A nanobody against a phage tail assembly protein

The target, a phage tail assembly protein from Pseudomonadota, or possibly one domain of it: MNQTHSQQIIAGHITVQLRQATTFNGVLRDSLTLRAPLVRDIRNAQRLTSDETEREMQLFASLAEVSVAELEGMAWRDYRRLQEAYFRLAADDDTGAGPTAPIAATAG

The starting binder, a 115-residue nanobody: QVQLQESGGGLVQAGGSLRLSCAASGSVSIFGRWTWYRQAPGKQREWVATMLNGIVTMYASSVEGRFTLSRDNAKNTVYLQMNSLKPEDTAVYYCNLYDRGRNYWGQGTQVTVSS

Co-folded model of the target and the binder:
């Protein structure tokens, strides 16, 4: 497992460690757990008519079982870690070539 | 078969803005992965930004905070809004779509940022 952070996929979930503790569901937490998206989660987020940032936050809120308002209270560095966690959960398998991979793709 | 068409490149002064477009002809699934790359003469192609599943975006550190990747409601066109441009952003910008196991590439659009 190659690092970047102490994120590990366990039973289809990733727990993101927060550098700034944040209140979720009335509890101050130093971590947040995302489940892997189902096809339904992706379809529901894509049906939204709101802008792209709102779609992303709605998707993460669903996967973490928190509210969008609570996500808006996160430090930006921690929110970016949610984005990285999503890519690890949802990236195409053997390509592993999501944005975390240092790839200079050759034009075909 | 999908074909990609980039547009929106041009010459702009440092500090300016450009908006690149990448339009797909043909069917793109909701799971498509859209990526922008750029290549300056004599250099290797560099990753710029990716949108996964049409929703979640990530950016190279060199452009984060300045570039924004978005998608139209028809879900067949992505945009790269480039703000606060620097001469170092000068390159040919290529759009890539990975969808249903296939990679599709545009022919590229030139962006030139003068000081």
């Amino acid at each position: 497992m190659n690092q970047t952070h102490s994120q590990q996929i366990i039973a289809g979930h990733i727990t993101v460690q927060l550098r700034q503790a944040t209140t979720f569901n009335g509890v101050l937490r130093d971590s947040l757990t995302l489940r892997a998206p189902l096809v339904r989660d992706i379809r529901n987020a894509q049906r939204l008519t709101s802008d792209e940032t709102e779609r992303e936050m709605q998707l993460f809120a669903s996967l973490a079982e928190v509210s969008v308002a609570e996500l808006e209270g996160m430090a930006w560095r921690d929110y970016r870690r949610l984005q990285e966690a999503y890519f690890r959960l949802a990236a195409d398998d053997d390509t592993g070539a999501g944005p975390t991979a240092p790839i200079a793709a050759t034009a075909g | 078969q999908v074909q990609l068409q980039e547009s929106g490149g041009g010459l702009v002064q440092a500090g300016g803005s450009l908006r690149l477009s990448c339009a797909a002809s043909g069917s793109v699934s909701i799971f498509g992965r859209w990526t922008w790359y750029r290549q300056a003469p004599g250099k290797q192609r560099e990753w710029v930004a990716t949108m996964l599943n049409g929703i979640v975006t990530m950016y190279a550190s060199s452009v984060e905070g300045r570039f924004t990747l978005s998608r139209d409601n028809a879900k067949n066109t992505v945009y790269l809004q480039m703000n606060s441009l620097k001469p170092e952003d000068t390159a040919v910008y290529y759009c890539n779509l990975y969808d249903r196991g296939r990679n599709y590439w545009g022919q590229g659009t030139q962006v030139t940022v003068s000081s």

The site is mostly helical, spanning target V39 to F60 and W76 to A90, with a loop following from A91. The nanobody meets it chiefly through CDR2, with further contacts from CDR1, CDR3 and the framework. Residues are numbered sequentially along each chain, not by an antibody scheme.

All structures and changes in binding described here are computed, and none has been measured. Each mutant is compared with the parent sequence, meaning the best design so far. Substitutions are always in the nanobody.

The first mutant is F31L/T57R. In CDR1, F31 rests against target V39 and I42, while T57 in CDR2 makes a backbone hydrogen bond to target E56. The mutant is expected to be a stronger binder and becomes the parent sequence. L31 only grazes I42, but R57 keeps the backbone bond, lies against target E52 and hydrogen bonds to target T53. A long, positive side chain plausibly suits this acidic patch, although the pairing prevents crediting either substitution alone.

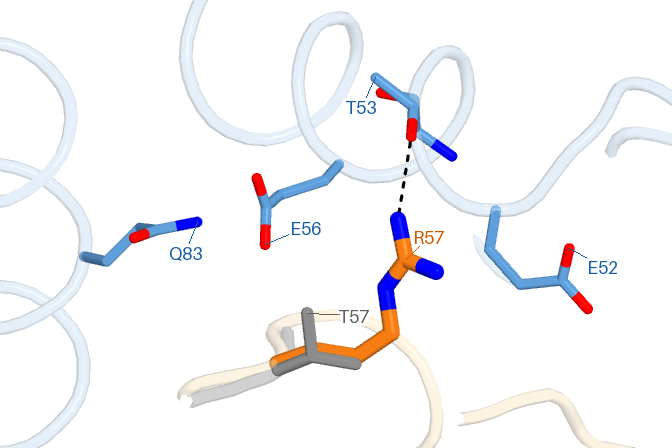
T57R beside target E52, T53, E56 and Q83, with the old side chain in gray, the new one in orange and target residues in blue. Here and below, any dashes link polar atoms that lie close in one sampled model; the discussion ignores those that don't recur across predictions.

Next comes R33Y/I55F. R33 in CDR1 forms a salt bridge with target D94, and I55 in CDR2 sits among target I42, A45, Q46, E56 and L59. A much weaker binder is expected, so the pair is dropped. Y33 trades the salt bridge for hydrogen bonds to the backbone of target A90 and D92. F55 adds target E52 and R55 to its neighbors, but binder I30 loses its backbone bond to Q46. The ring may be too bulky for the space, though the tyrosine could share the blame.

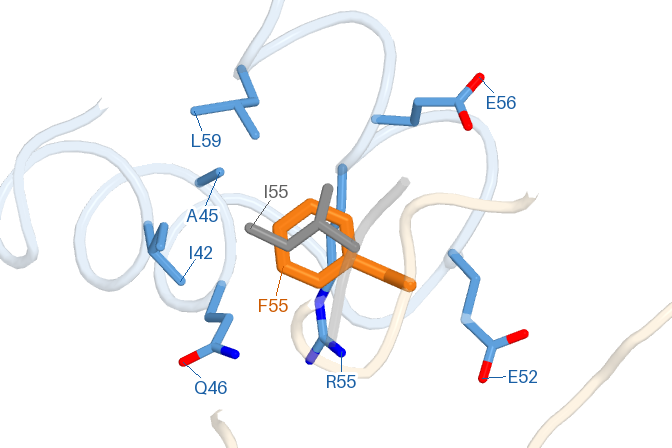
I55F among target I42, A45, Q46, E52, R55, E56 and L59.

L52G removes a CDR2 side chain that lies across target Y86, F87, A90 and A91. This mutant is expected to be a weaker binder, and leucine stays. Glycine scarcely reaches Y86 and F87, and binder R33 loses its salt bridge. Leucine probably matters because it covers this hydrophobic patch, which glycine leaves exposed.

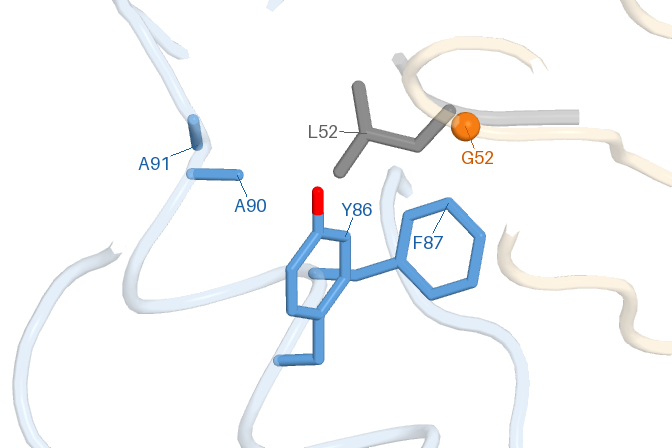
L52G with target Y86, F87, A90 and A91.

L52Y/I55E alters the leucine on the Y86/F87 patch together with the isoleucine between target I42 and L59. The expectation is a far weaker binder, and neither substitution is kept. No reliable pose emerges, so there are no new contacts to read. Tyrosine may crowd its patch, and glutamate would put a negative charge among hydrophobic groups and near target E56.

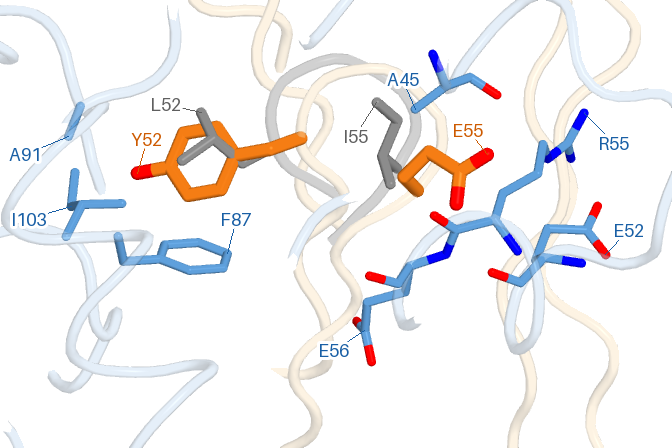
L52Y/I55E laid onto the parent's pose, with target residues including A45, E52, R55, E56, F87 and A91.

N53H changes a CDR2 residue that touches target I42, hydrogen bonds to target Y86 and makes a backbone bond to target Q46. Histidine is expected to give a stronger binder, and it is carried forward. H53 preserves all three interactions and also packs against Y86. Its ring likely adds buried surface without sacrificing hydrogen bonding. The gain comes even though binder R33 loses its salt bridge to target D94.

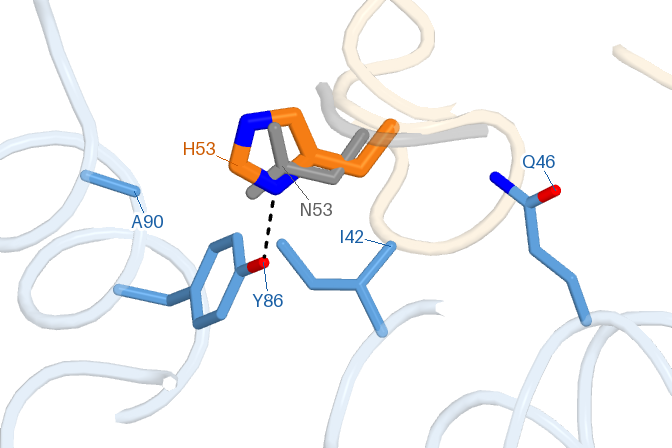
N53H with target I42, Q46, Y86 and A90.

In R57F/Y98K, one substitution replaces the arginine engaging target E52, T53 and E56, and the other a CDR3 tyrosine that just brushes target D92. This is expected to be a much weaker binder and is set aside. F57 still meets E52 but makes neither hydrogen bond, and binder R71 loses its backbone bond to E52. K98 contacts target D94. The missing polar bonds are a likely cause, though the lysine's effect cannot be separated.

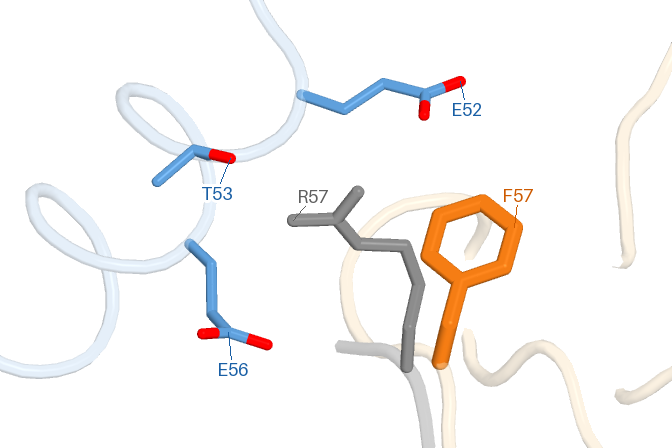
R57F beside target E52, T53 and E56.

L52I/R57A replaces the leucine on target Y86 and F87 and the arginine hydrogen bonded to target T53 and E56. The parent sequence stands, as the mutant is expected to be a far weaker binder. I52 touches Y86, F87 and A90, but binder H53 no longer packs on Y86. A57 has only glancing contacts and no hydrogen bonds. Stripping the polar contacts at 57 probably hurts, and the new shape at 52 may add to the cost.

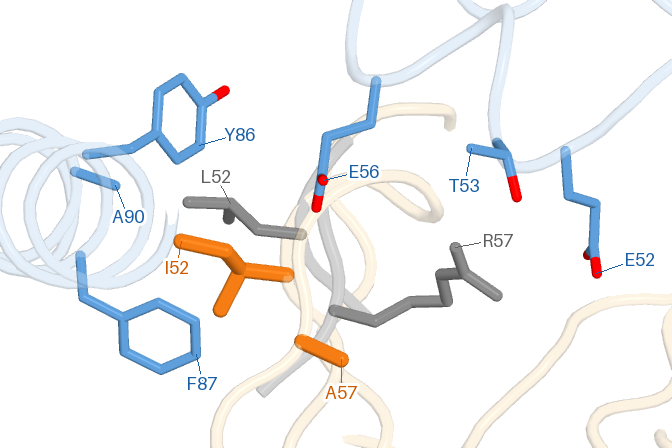
L52I/R57A with target E52, T53, E56, Y86, F87 and A90.

I55M is a lone substitution of the isoleucine surrounded by target I42, A45, Q46, R55, E56 and L59. It is expected to make a weaker binder and is not retained. Methionine keeps every neighbor except I42, which binder L31 now packs against. Hydrophobicity alone seems insufficient here, and the compact, branched isoleucine probably fits better than a flexible chain.

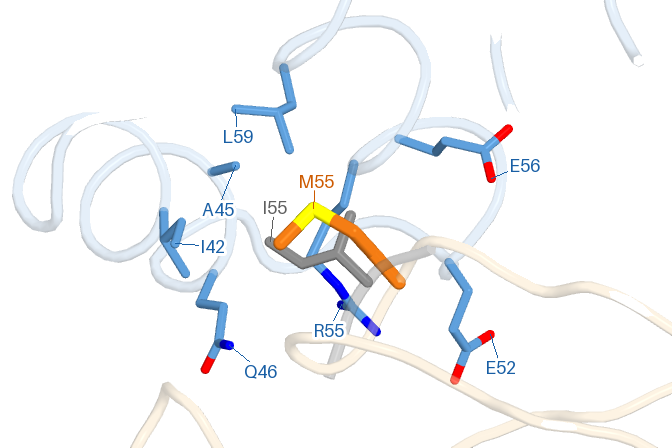
I55M among target I42, A45, Q46, E52, R55, E56 and L59.

L31I/G54R involves two lightly engaged residues, L31 grazing target I42 and G54 in CDR2 grazing target Q46. The result is expected to be a much weaker binder, leaving the parent sequence unchanged. Both new residues make the same faint contacts, so contacts do not explain the drop. Glycine allows backbone angles that other residues disfavor, and the CDR2 turn may depend on that.

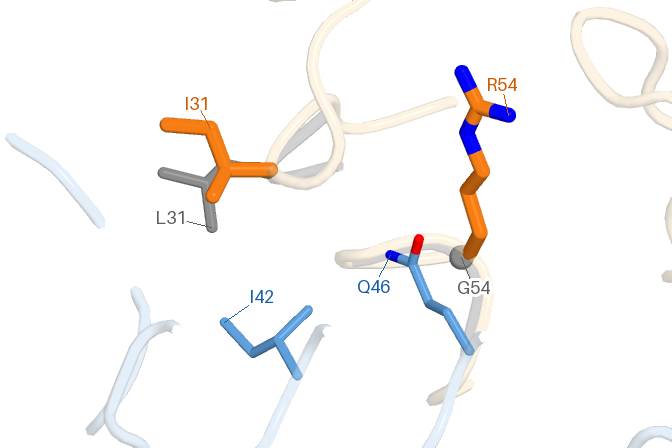
L31I/G54R with target I42 and Q46.

I30E/G32N lies in CDR1. I30 leans on target R43 and Q46, with a backbone bond to Q46, while G32 has no lasting target contact. This mutant is expected to be about as strong a binder as the parent sequence, which is retained. E30 keeps those contacts and adds a salt bridge to R43, and N32 stays unengaged. An exposed salt bridge may do little more than repay the cost of shedding water.

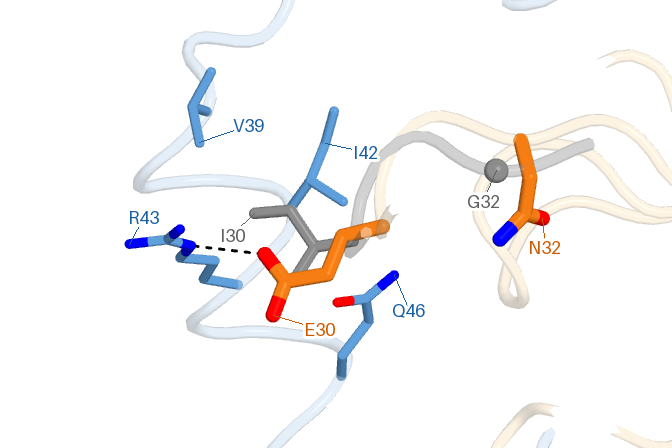
I30E/G32N with target V39, I42, R43 and Q46.

M58V/Y98F changes a CDR2 methionine spanning target Q83, E84 and F87, along with the tyrosine at the edge of target D92. Together they are expected to yield a weaker binder, and both are discarded. V58 retains Q83 and E84 but loses F87, while F98 only skims target D94 and T95. Valine is probably too short to reach the aromatic ring, though the missing hydroxyl at 98 may count too.

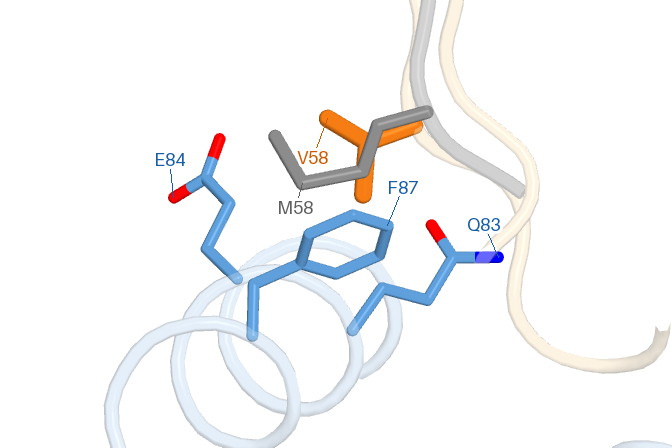
M58V with target Q83, E84 and F87.

I55R swaps the isoleucine nestled against target I42, A45 and L59 for arginine. A far weaker binder is expected, and isoleucine remains. The complex cannot be modelled with confidence. Although acidic E56 is close, a long, charged side chain likely fits poorly in this partly hydrophobic pocket, which target R55 also borders.

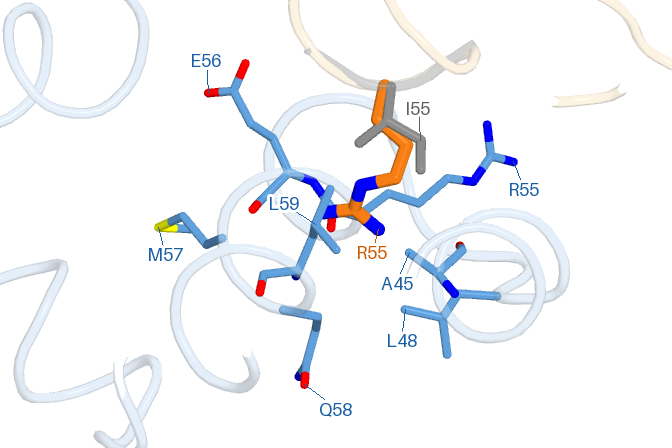
I55R laid onto the parent's pose, with target residues including A45, R55, E56 and L59.

R33K/T50A pairs an arginine that now only grazes target D94 with a CDR2 threonine resting on target F87. Expected to be a stronger binder, this mutant becomes the parent sequence. K33 packs against F87 and forms a salt bridge with D94, A50 keeps its F87 contact, and binder L52 reaches target A91. The slimmer side chains may let this face settle around F87, but their separate contributions are unknown.

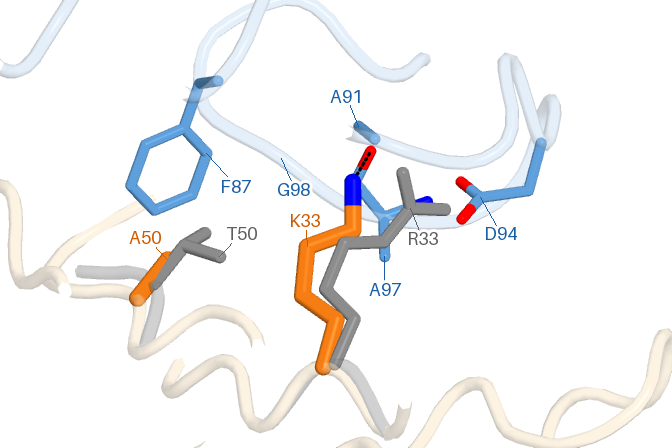
R33K/T50A with target F87, A91, D94, A97 and G98.

L52I now appears alone, replacing a leucine that covers target Y86, F87, A90 and A91. It is expected to be a weaker binder, so leucine is kept. I52 misses A91, and binder H53 loses contact with A90. Branching closer to the backbone probably gives a poorer fit. The loss is smaller than for L52I/R57A, suggesting that R57A added to that cost, although the backgrounds differ.

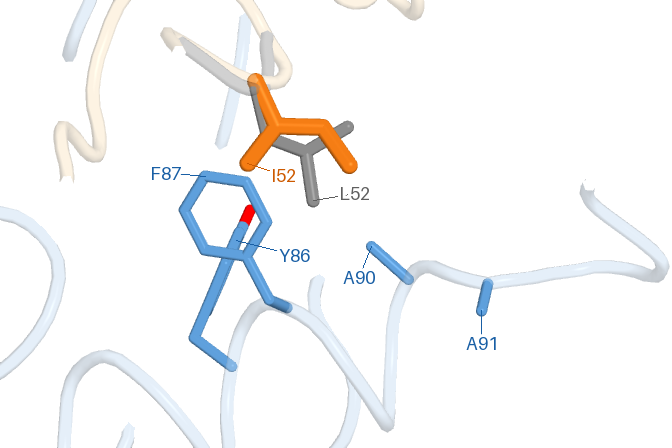
L52I with target Y86, F87, A90 and A91.

I55M returns in the updated parent sequence, where I55 touches target I42, A45, Q46, E56 and L59. Again a weaker binder is expected, and the substitution is dropped. M55 picks up target R55 but gives up I42, which binder L31 contacts instead. The repeat suggests that the preference for isoleucine comes from the pocket's own shape.

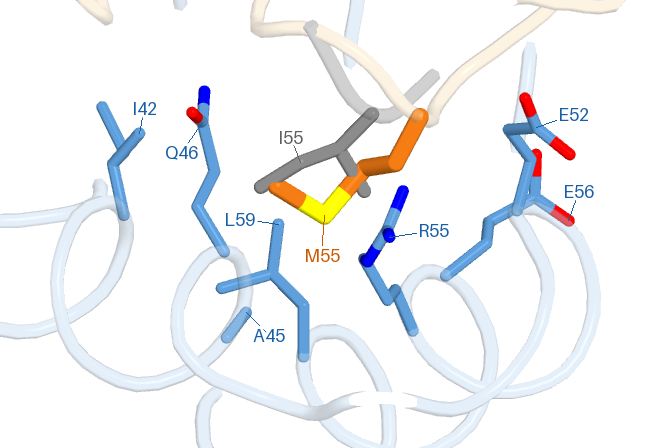
I55M in the updated parent, among target I42, A45, Q46, E52, R55, E56 and L59.

T35I/I55Q combines a CDR1 threonine that has no persistent target contact with the isoleucine between target I42 and L59. The mutant is expected to be a much weaker binder and is not adopted. I35 lightly touches target P99, and Q55 contacts only target Q46 and R55. Binder K33, L52 and H53 lose F87, A91 and A90, respectively. A polar amide probably cannot replace the hydrophobic packing at 55, though T35I may also contribute.

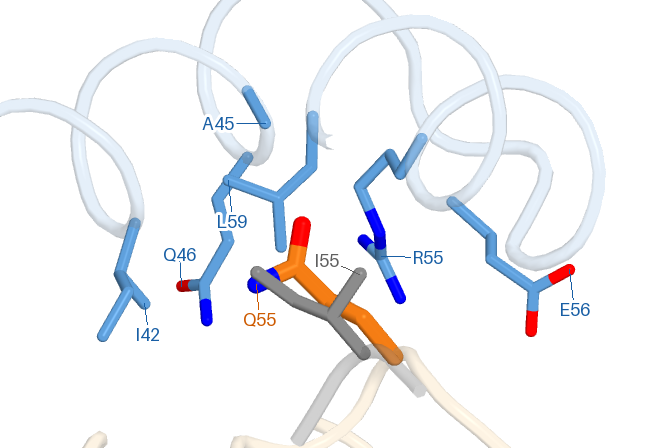
I55Q among target I42, A45, Q46, R55, E56 and L59.

The best design overall carries F31L/R33K/T50A/N53H/T57R. It has a confidently modelled interface and is expected to be a much stronger binder than the starting nanobody.

Its sequence: QVQLQESGGGLVQAGGSLRLSCAASGSVSILGKWTWYRQAPGKQREWVAAMLHGIVRMYASSVEGRFTLSRDNAKNTVYLQMNSLKPEDTAVYYCNLYDRGRNYWGQGTQVTVSS

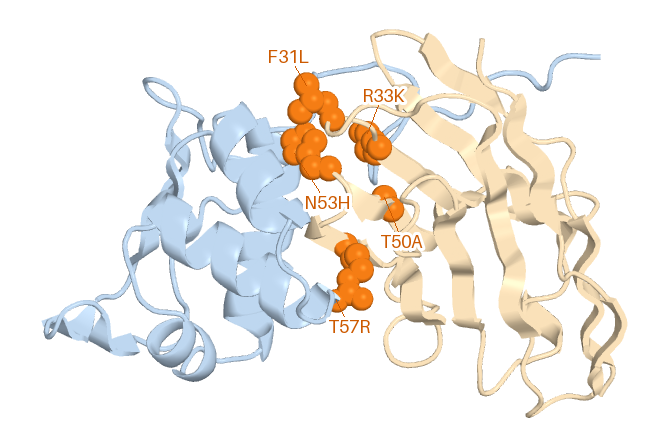
The final complex, with the target in pale blue, the binder in pale orange and the side chains that differ from the start as orange spheres.

The predictions favor a binder whose CDR2 fits two hydrophobic areas closely. Binder position 55 wants isoleucine against target I42, A45 and L59, and position 52 wants leucine across target Y86, F87, A90 and A91. Between them, histidine at 53 offers both packing and a hydrogen bond to Y86. Binder V56, never varied, also lies on Y86 and F87.

Evidence from paired substitutions is less certain. It favors arginine at 57 beside target E52, T53 and E56, glycine at 54, and methionine at 58 reaching target F87. Lysine at 33 with alanine at 50 suits the region around target F87 and D94, while position 30 appears tolerant.

The predictions argue against charged, polar, aromatic or flexible replacements at 55, against shrinking, enlarging or reshaping the leucine at 52, and against nonpolar residues at 57. They also show that an added salt bridge does not by itself promise a stronger binder.